Designing a minibinder against a Stage 0 sporulation protein A homolog

A protein surface that mixes hydrophobic side chains with charged ones poses a chemical problem: a binder has to cover the greasy parts without cutting nearby charges off from water and leaving them unpaired. The site studied here, on a bacterial Stage 0 sporulation protein A homolog, was such a surface.

Target sequence: MEQPKTVLIVEDEKNIVDILRFNLQREGYQTAEAYDGEEGLEKARTADPDLILLDVMLPKMNGFDVCRQLREAGSSVPVIILTAREEEADKVFGLEIGADDYITKPFSMRELLARVSANIRRTAMAAAAAAAASSSAMPVAGDLSINTDSHQVFRAGQAIDLTQREYELLTFLASHPNKVYSRVDLMEQVWNYGYVGDDVRTVDVTVRRLREKIEVDPANPVFILTRRGAGYYFAV

Starting binder, 82 residues: SAEELTREIADYLRELIGGMSEEEASRKLAENYEKLRELGERVAEIEGVPEELRAILLQFKYNPPEQNEDAQRDAWELVRRR

This is the structural model for those sequences.
């Protein structure tokens, strides 16, 4: 008995909502729709979606503010930002406030559906693993430890709030200590994107956000290190 | 009207790609991208076009010309089924 997954679409342009709803429903998802930021925020709480597609330019409350408020309320639901904005600063800002990914309009429906599928599958796998595992907070290096049941990370006993993607990146790297992964590898293994040419800047921004949260000094990291010209690794 | 536009689009697609293989139809639809985009713009301005046809045509309006493979396949499937 499989319960269909729900995607919340927060987008003020009805024609885009219609395209998204049709294609998502054809893929077997249920959808909920919101046409402004305040409705989007409310439905994110009441519809309990498995993923949110979130446009930036919304009436009443812009998408960045919606995402920020969701994260401040403790939600780890995957959020994919839809943006027409082409500037690098806006893409980086969206990821900094806790979005898991972004897609620039105009977008390929195939690309969008692949990202939706990957994010939902990864969340379901994490939930299933947590339900099946005997849990413990496990030291991974120094004073950093992870409780896989609660998806919580601790440094010196203090809980650190991570987004879903930050948690997944950390736990992936930490489960393979001292092994270097390229940005392309991480897009494949953590984001489950199989496309050559995906924008790997998402990895760099996520690493920076993770460092800001788990490192004593993000400028001189001791956990998540860079191997110049090759990628990132978790040091033990 | 939505009924008139629906009929116009259905007739156009049938005339353009009726009886073709998927590969032939894709190529023909790509060659006629500008007309498909214009039809998508007209679909975007009104309500009442059937949802499947609407979603197909709106993609031609919103996607770059080289990113319509799925819409092209959907259009071919729609014509083939009818």

At the outset, binder helix 3 lay against the target helix bearing N15, D18, I19 and F22, while binder helix 4 reached the target's R26 and R110. Each round made one swap in the incumbent, meaning the best design so far. All structures and changes in binding described here were predicted by computation, and none was measured.

1. The swap D74→E, in binder helix 4, is expected to hurt binding. Glutamate kept the salt bridge that aspartate had made with target R26 and also lay against that side chain. Elsewhere, however, the backbone hydrogen bond from binder A44 to target N15 disappeared, so accommodating the longer side chain may have shifted the binder. D74 stayed.

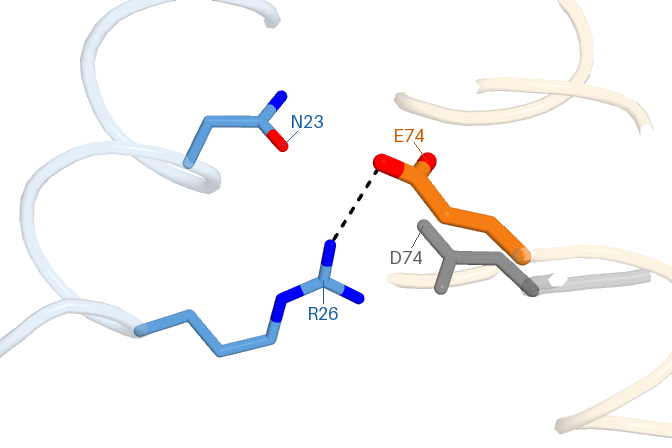
D74→E near target N23 and R26, with the old side chain gray, the new one orange and target residues blue. These views use one predicted model apiece and draw its polar contacts as dashes; the description keeps to bonds found in a majority of the models.

2. In helix 3, R54→T is expected to hurt greatly. Arginine had formed a hydrogen bond to target N15 and a salt bridge with target D18, despite the like charge of K14 nearby. With threonine, the binder could not be placed reliably. A short, β-branched side chain probably reached neither partner and suited the helix poorly.

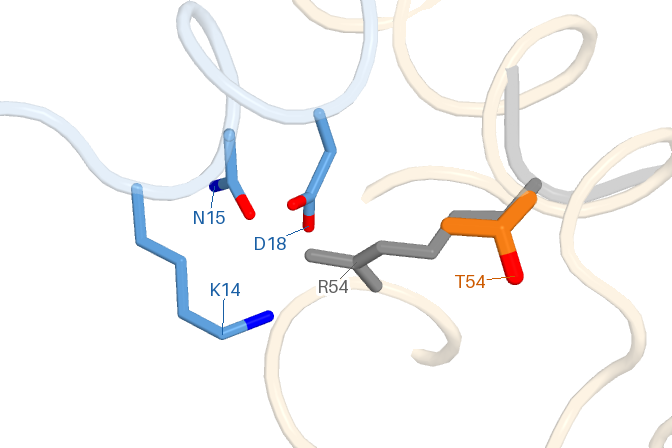
R54→T beside target K14, N15 and D18.

3. E51→F, also in helix 3, is expected to help. Glutamate had paired with target R21 and rested against F22. Phenylalanine gave up the salt bridge but lay across target D18, R21 and F22. Covering the aromatic ring and the carbon portions of its charged neighbours was apparently worth more than the ion pair. This design became the incumbent.

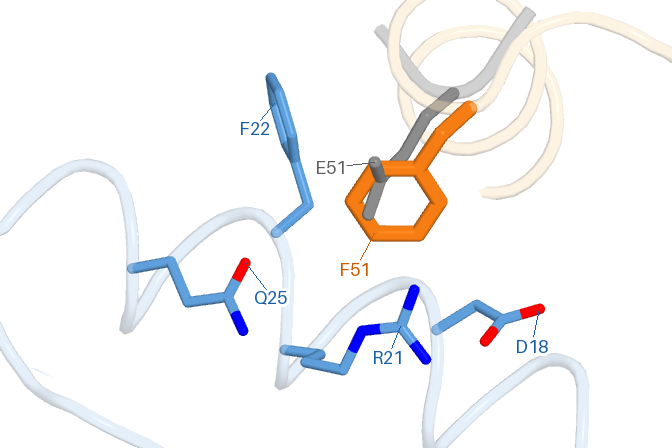
E51→F with target D18, R21, F22 and Q25.

4. One helical turn along, A55→I is expected to hurt. Alanine had sat against target F22, and isoleucine touched D18 as well. In exchange, binder F51 lost its contacts with target D18 and R21, and binder E52 came away from F22. The extra bulk seemed to wedge its neighbours off the surface, and alanine was retained.

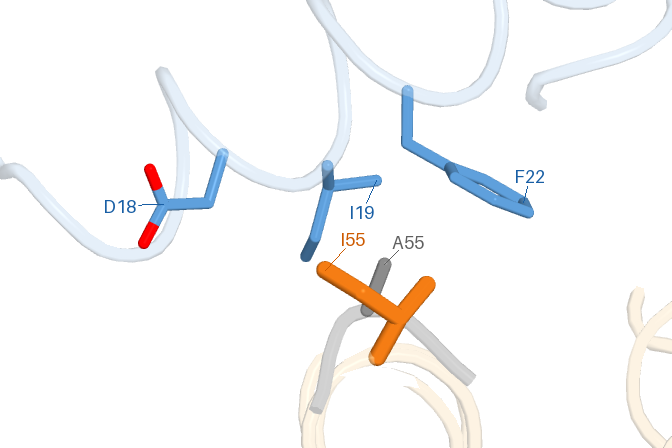
A55→I facing target D18, I19 and F22.

5. Trimming a helix 3 side chain with L58→A is expected to hurt badly. Leucine had nestled against target N15 and I19, whereas the alanine variant had no dependable bound arrangement. The loss of three carbons plausibly left a hollow in the middle of the interface.

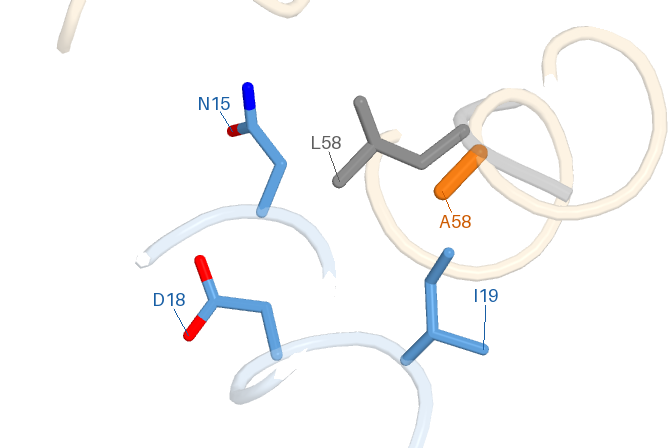
L58→A, laid onto the earlier design's pose, with target N15, D18 and I19.

6. E52→I, in helix 3, is expected to hurt a great deal. Glutamate had leaned on target F22, but with isoleucine the binder's position became uncertain. That single original contact did not explain so large a loss, especially as isoleucine would ordinarily suit an aromatic neighbour.

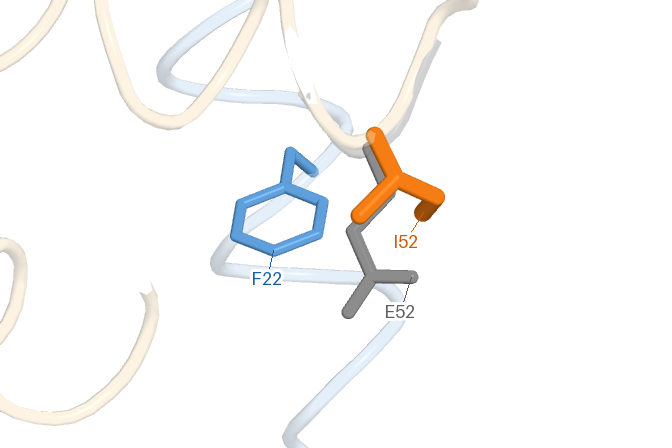
E52→I next to target F22.

7. Back at binder position 54, R54→S is expected to hurt. Serine made no lasting contact with the target, so the hydrogen bond to N15 and the salt bridge with D18 were both forfeited. Together with round 2, this suggested that a small hydroxyl side chain could not replace arginine's reach and charge.

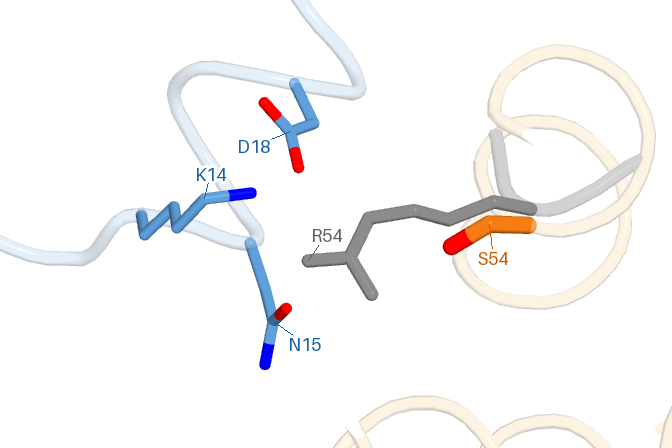
R54→S alongside target K14, N15 and D18.

8. The helix 2 swap A44→I is expected to hurt severely. Alanine had made a backbone hydrogen bond to target N15, and no trustworthy complex emerged with isoleucine. Although the backbone atoms were the same, a bulkier side chain may have prevented the close approach that this bond required.

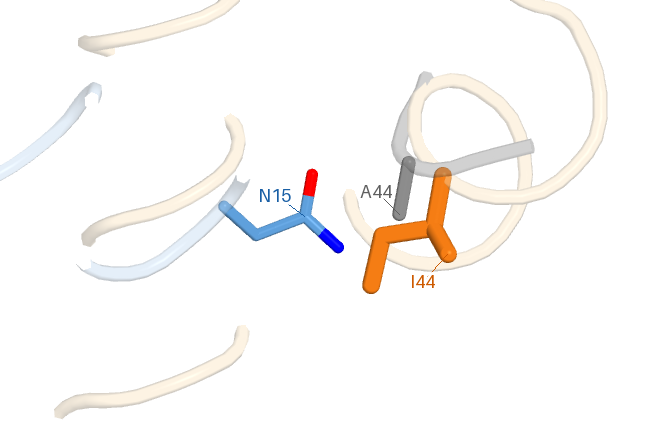
A44→I near target N15.

9. Placing an aromatic ring in helix 3 with L58→Y is expected to hurt greatly. Where leucine had fitted against target N15 and I19, tyrosine left the binder without a reliable placement. Since alanine had also fared badly, the space probably called for something close to leucine's size and shape.

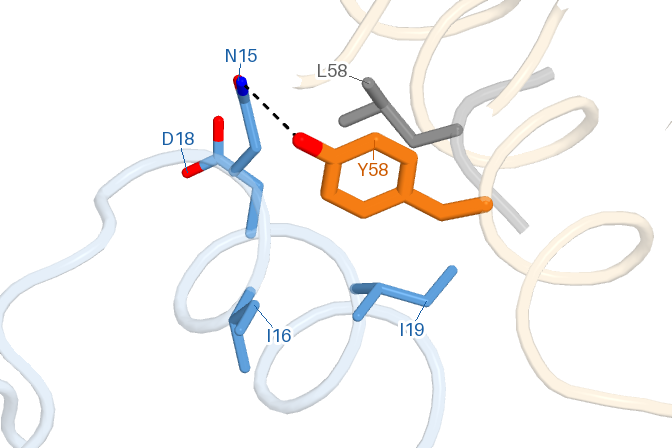
L58→Y among target N15, I16, D18 and I19.

10. E52→G, which removed a helix 3 side chain altogether, is expected to hurt. Glutamate's packing against target F22 dwindled to a glancing touch, and glycine's flexibility may also have loosened the helix. Both replacements tried here favor helices less than glutamate does, offering one possible common cause.

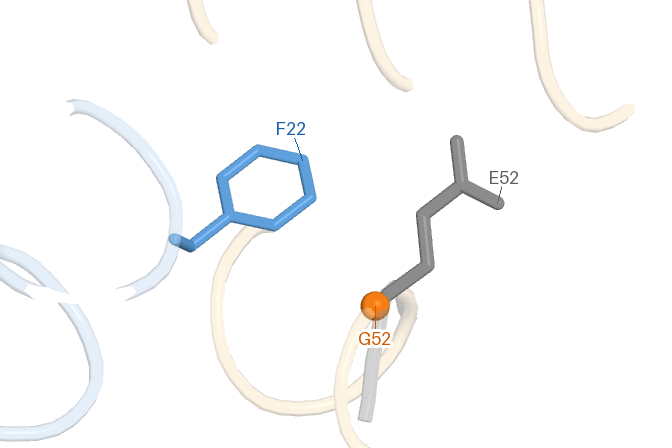
E52→G opposite target F22.

11. In helix 4, E69→W is expected to hurt. The incumbent's glutamate formed a salt bridge with target R110, which tryptophan replaced with packing against the same residue. Binder A44 also lost its hydrogen bond to target N15, and binder Q67 its packing against target S108. The large ring apparently did not repay these losses, and E51→F remained the only swap retained.

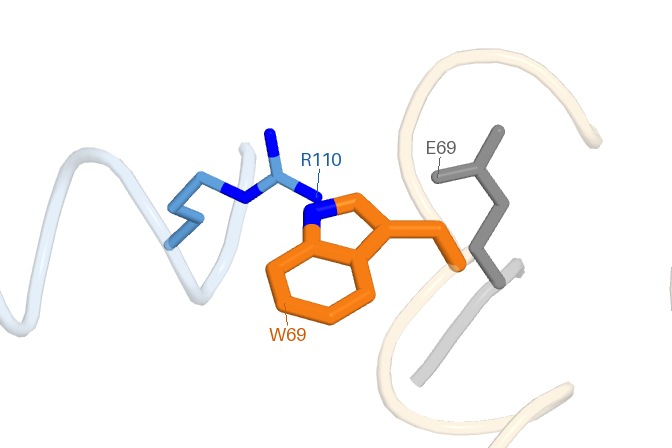
E69→W beside target R110.

12. Q67→L, in the same helix, is expected to help. Glutamine had touched target S108 and hydrogen-bonded to its backbone. Leucine surrendered that bond but spread across P106, F107 and S108 of the target loop, whose proline and phenylalanine likely suited a nonpolar partner. L67 joined F51 in the incumbent.

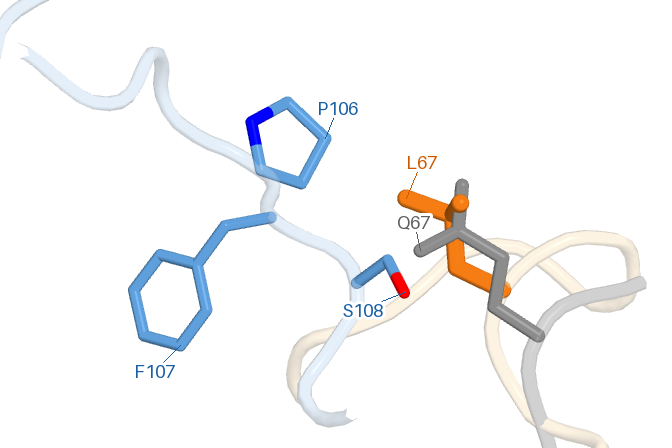
Q67→L against target P106, F107 and S108.

13. In the binder loop between helices 3 and 4, N63→I is expected to help. Asparagine had only grazed target P106 and F107, and isoleucine just brushed F107 and M109. Farther away, binder I56 gained packing against target F22, and binder Q59 gained a hydrogen bond to target N23. The benefit may therefore have come indirectly, from a reseating of helix 3. The swap was carried forward.

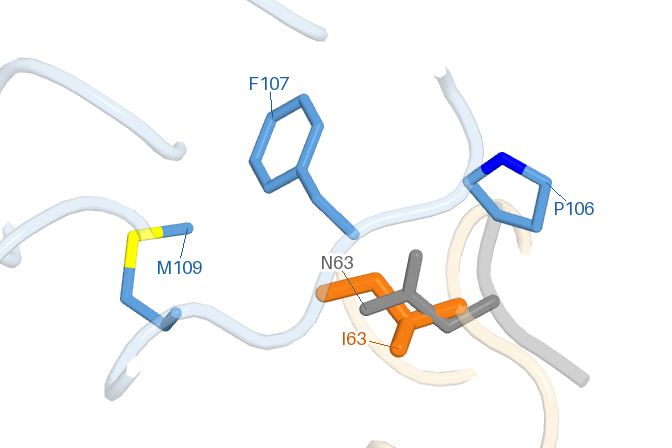
N63→I near target P106, F107 and M109.

14. L57→I, in helix 3, is expected to make little difference. Neither isomer kept up a contact with the target, which probably explained why moving the branch point was tolerated. The incumbent kept its leucine.

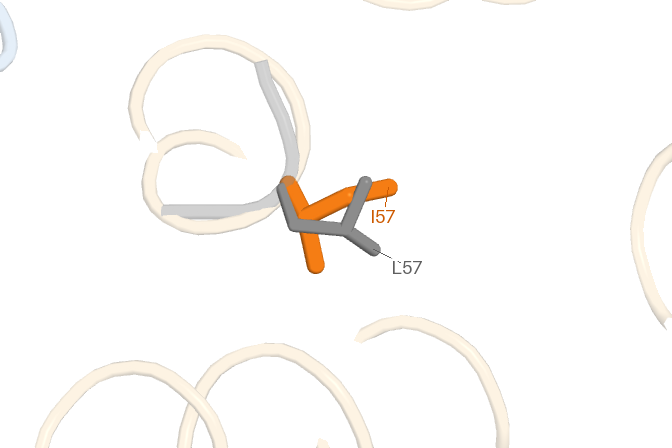
L57→I, with no target residue close enough to be drawn.

15. At the end of helix 3, Y62→V is expected to hurt. Tyrosine had hydrogen-bonded to target E13 and N15 while lying against both, as well as I16 and I19. Valine reached only I19, and binder I56 lost contact with target F22. A small hydrophobic group seemingly could not replace a broad ring with a polar tip.

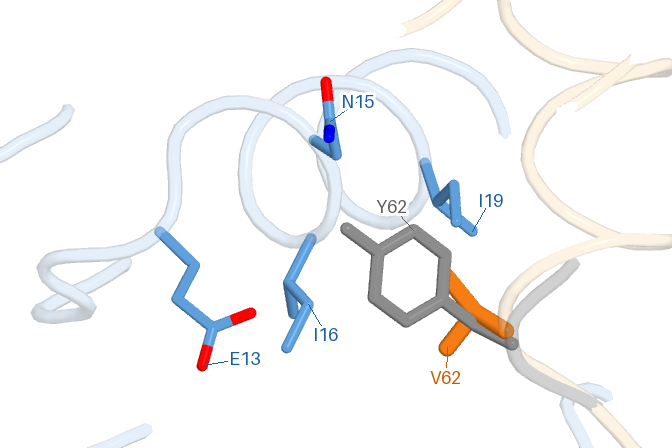
Y62→V with target E13, N15, I16 and I19.

16. A55→R, in helix 3, is expected to hurt severely. Alanine had tucked against target F22, but the arginine variant gave no convincing bound structure. As with isoleucine in round 4, lack of room was the likely cause, perhaps compounded by forcing a charge into a tight hydrophobic contact.

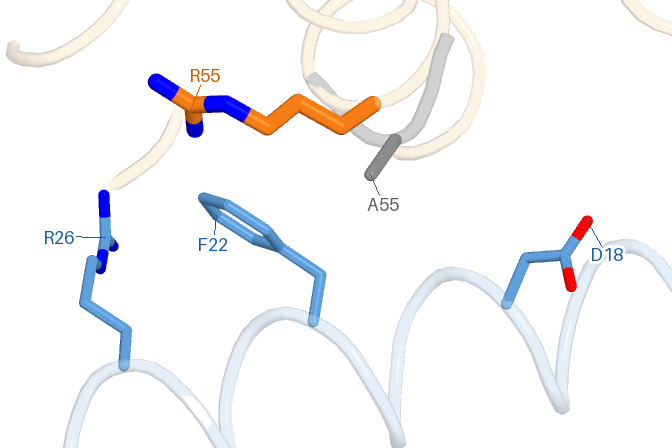
A55→R near target D18, F22 and R26.

17. Adding a charge to helix 3 through L58→K is expected to hurt greatly. Lysine preserved leucine's packing against target N15 and I19, and added a hydrogen bond to N15 and a salt bridge with D18. However, binder R54 and Q59 lost their hydrogen bonds to target N15 and N23, respectively. Lysine may have competed with R54 and paid heavily for shedding water beside I19.

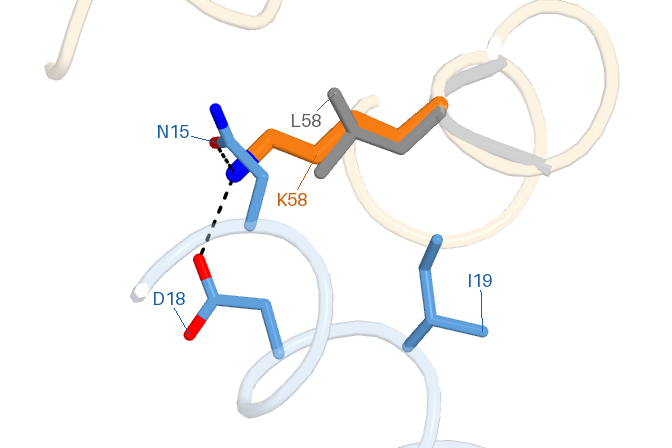
L58→K facing target N15, D18 and I19.

18. Q59→T, in helix 3, is expected to leave binding about the same. Glutamine had rested on target I19 and hydrogen-bonded to N23, whereas threonine only skimmed I19. Binder I56 also lost its contact with target F22. The contacts did not explain why these losses cost so little. Q59 was kept.

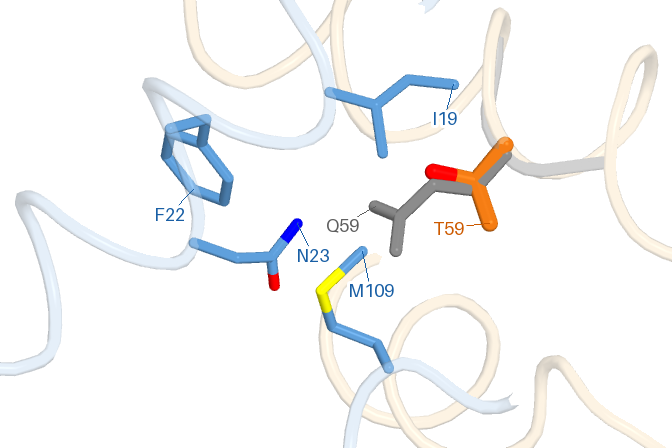
Q59→T among target I19, F22, N23 and M109.

The best design overall carried E51→F/N63→I/Q67→L. Together these swaps are expected to help binding greatly relative to the start, and the resulting interface was predicted with confidence.

Final binder: SAEELTREIADYLRELIGGMSEEEASRKLAENYEKLRELGERVAEIEGVPFELRAILLQFKYIPPELNEDAQRDAWELVRRR

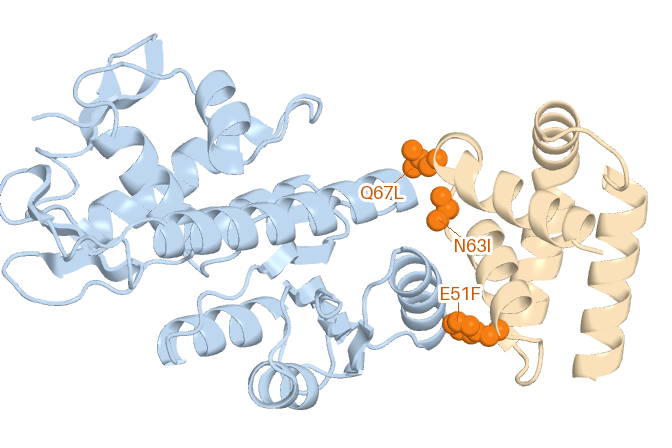
The whole final complex, with the target pale blue, the binder pale orange and the side chains that differ from the start as orange spheres.

For this target, the predictions favored hydrophobic cover in two places: an aromatic ring at binder position 51, over target D18, R21 and F22, and a leucine at binder position 67, against the target loop from P106 to S108. Each was preferred to a residue that made a polar bond. Isoleucine was also favored at binder position 63, possibly for its effect on other contacts.

Between those patches, the predictions favored keeping the binder's helix 3 core: leucine at 58 against target N15 and I19, tyrosine at 62 to combine packing with hydrogen bonds to target E13 and N15, and a long, positive arginine at 54 for target N15 and D18. They also preferred small alanines at binder positions 44 and 55, and the original glutamate at 52. On helix 4, the binder's acidic E69 and D74, near target R110 and R26, outperformed the replacements tried, while positions 57 and 59 in helix 3 each tolerated one swap.

The changes to avoid, according to the predictions, were added bulk at binder positions 44 and 55, shorter side chains at 54 and 62, poor helix formers at 52, and a tiny, aromatic or positively charged residue at 58. Several disfavored swaps gained contacts locally while others were lost elsewhere, so each was best judged across the whole interface.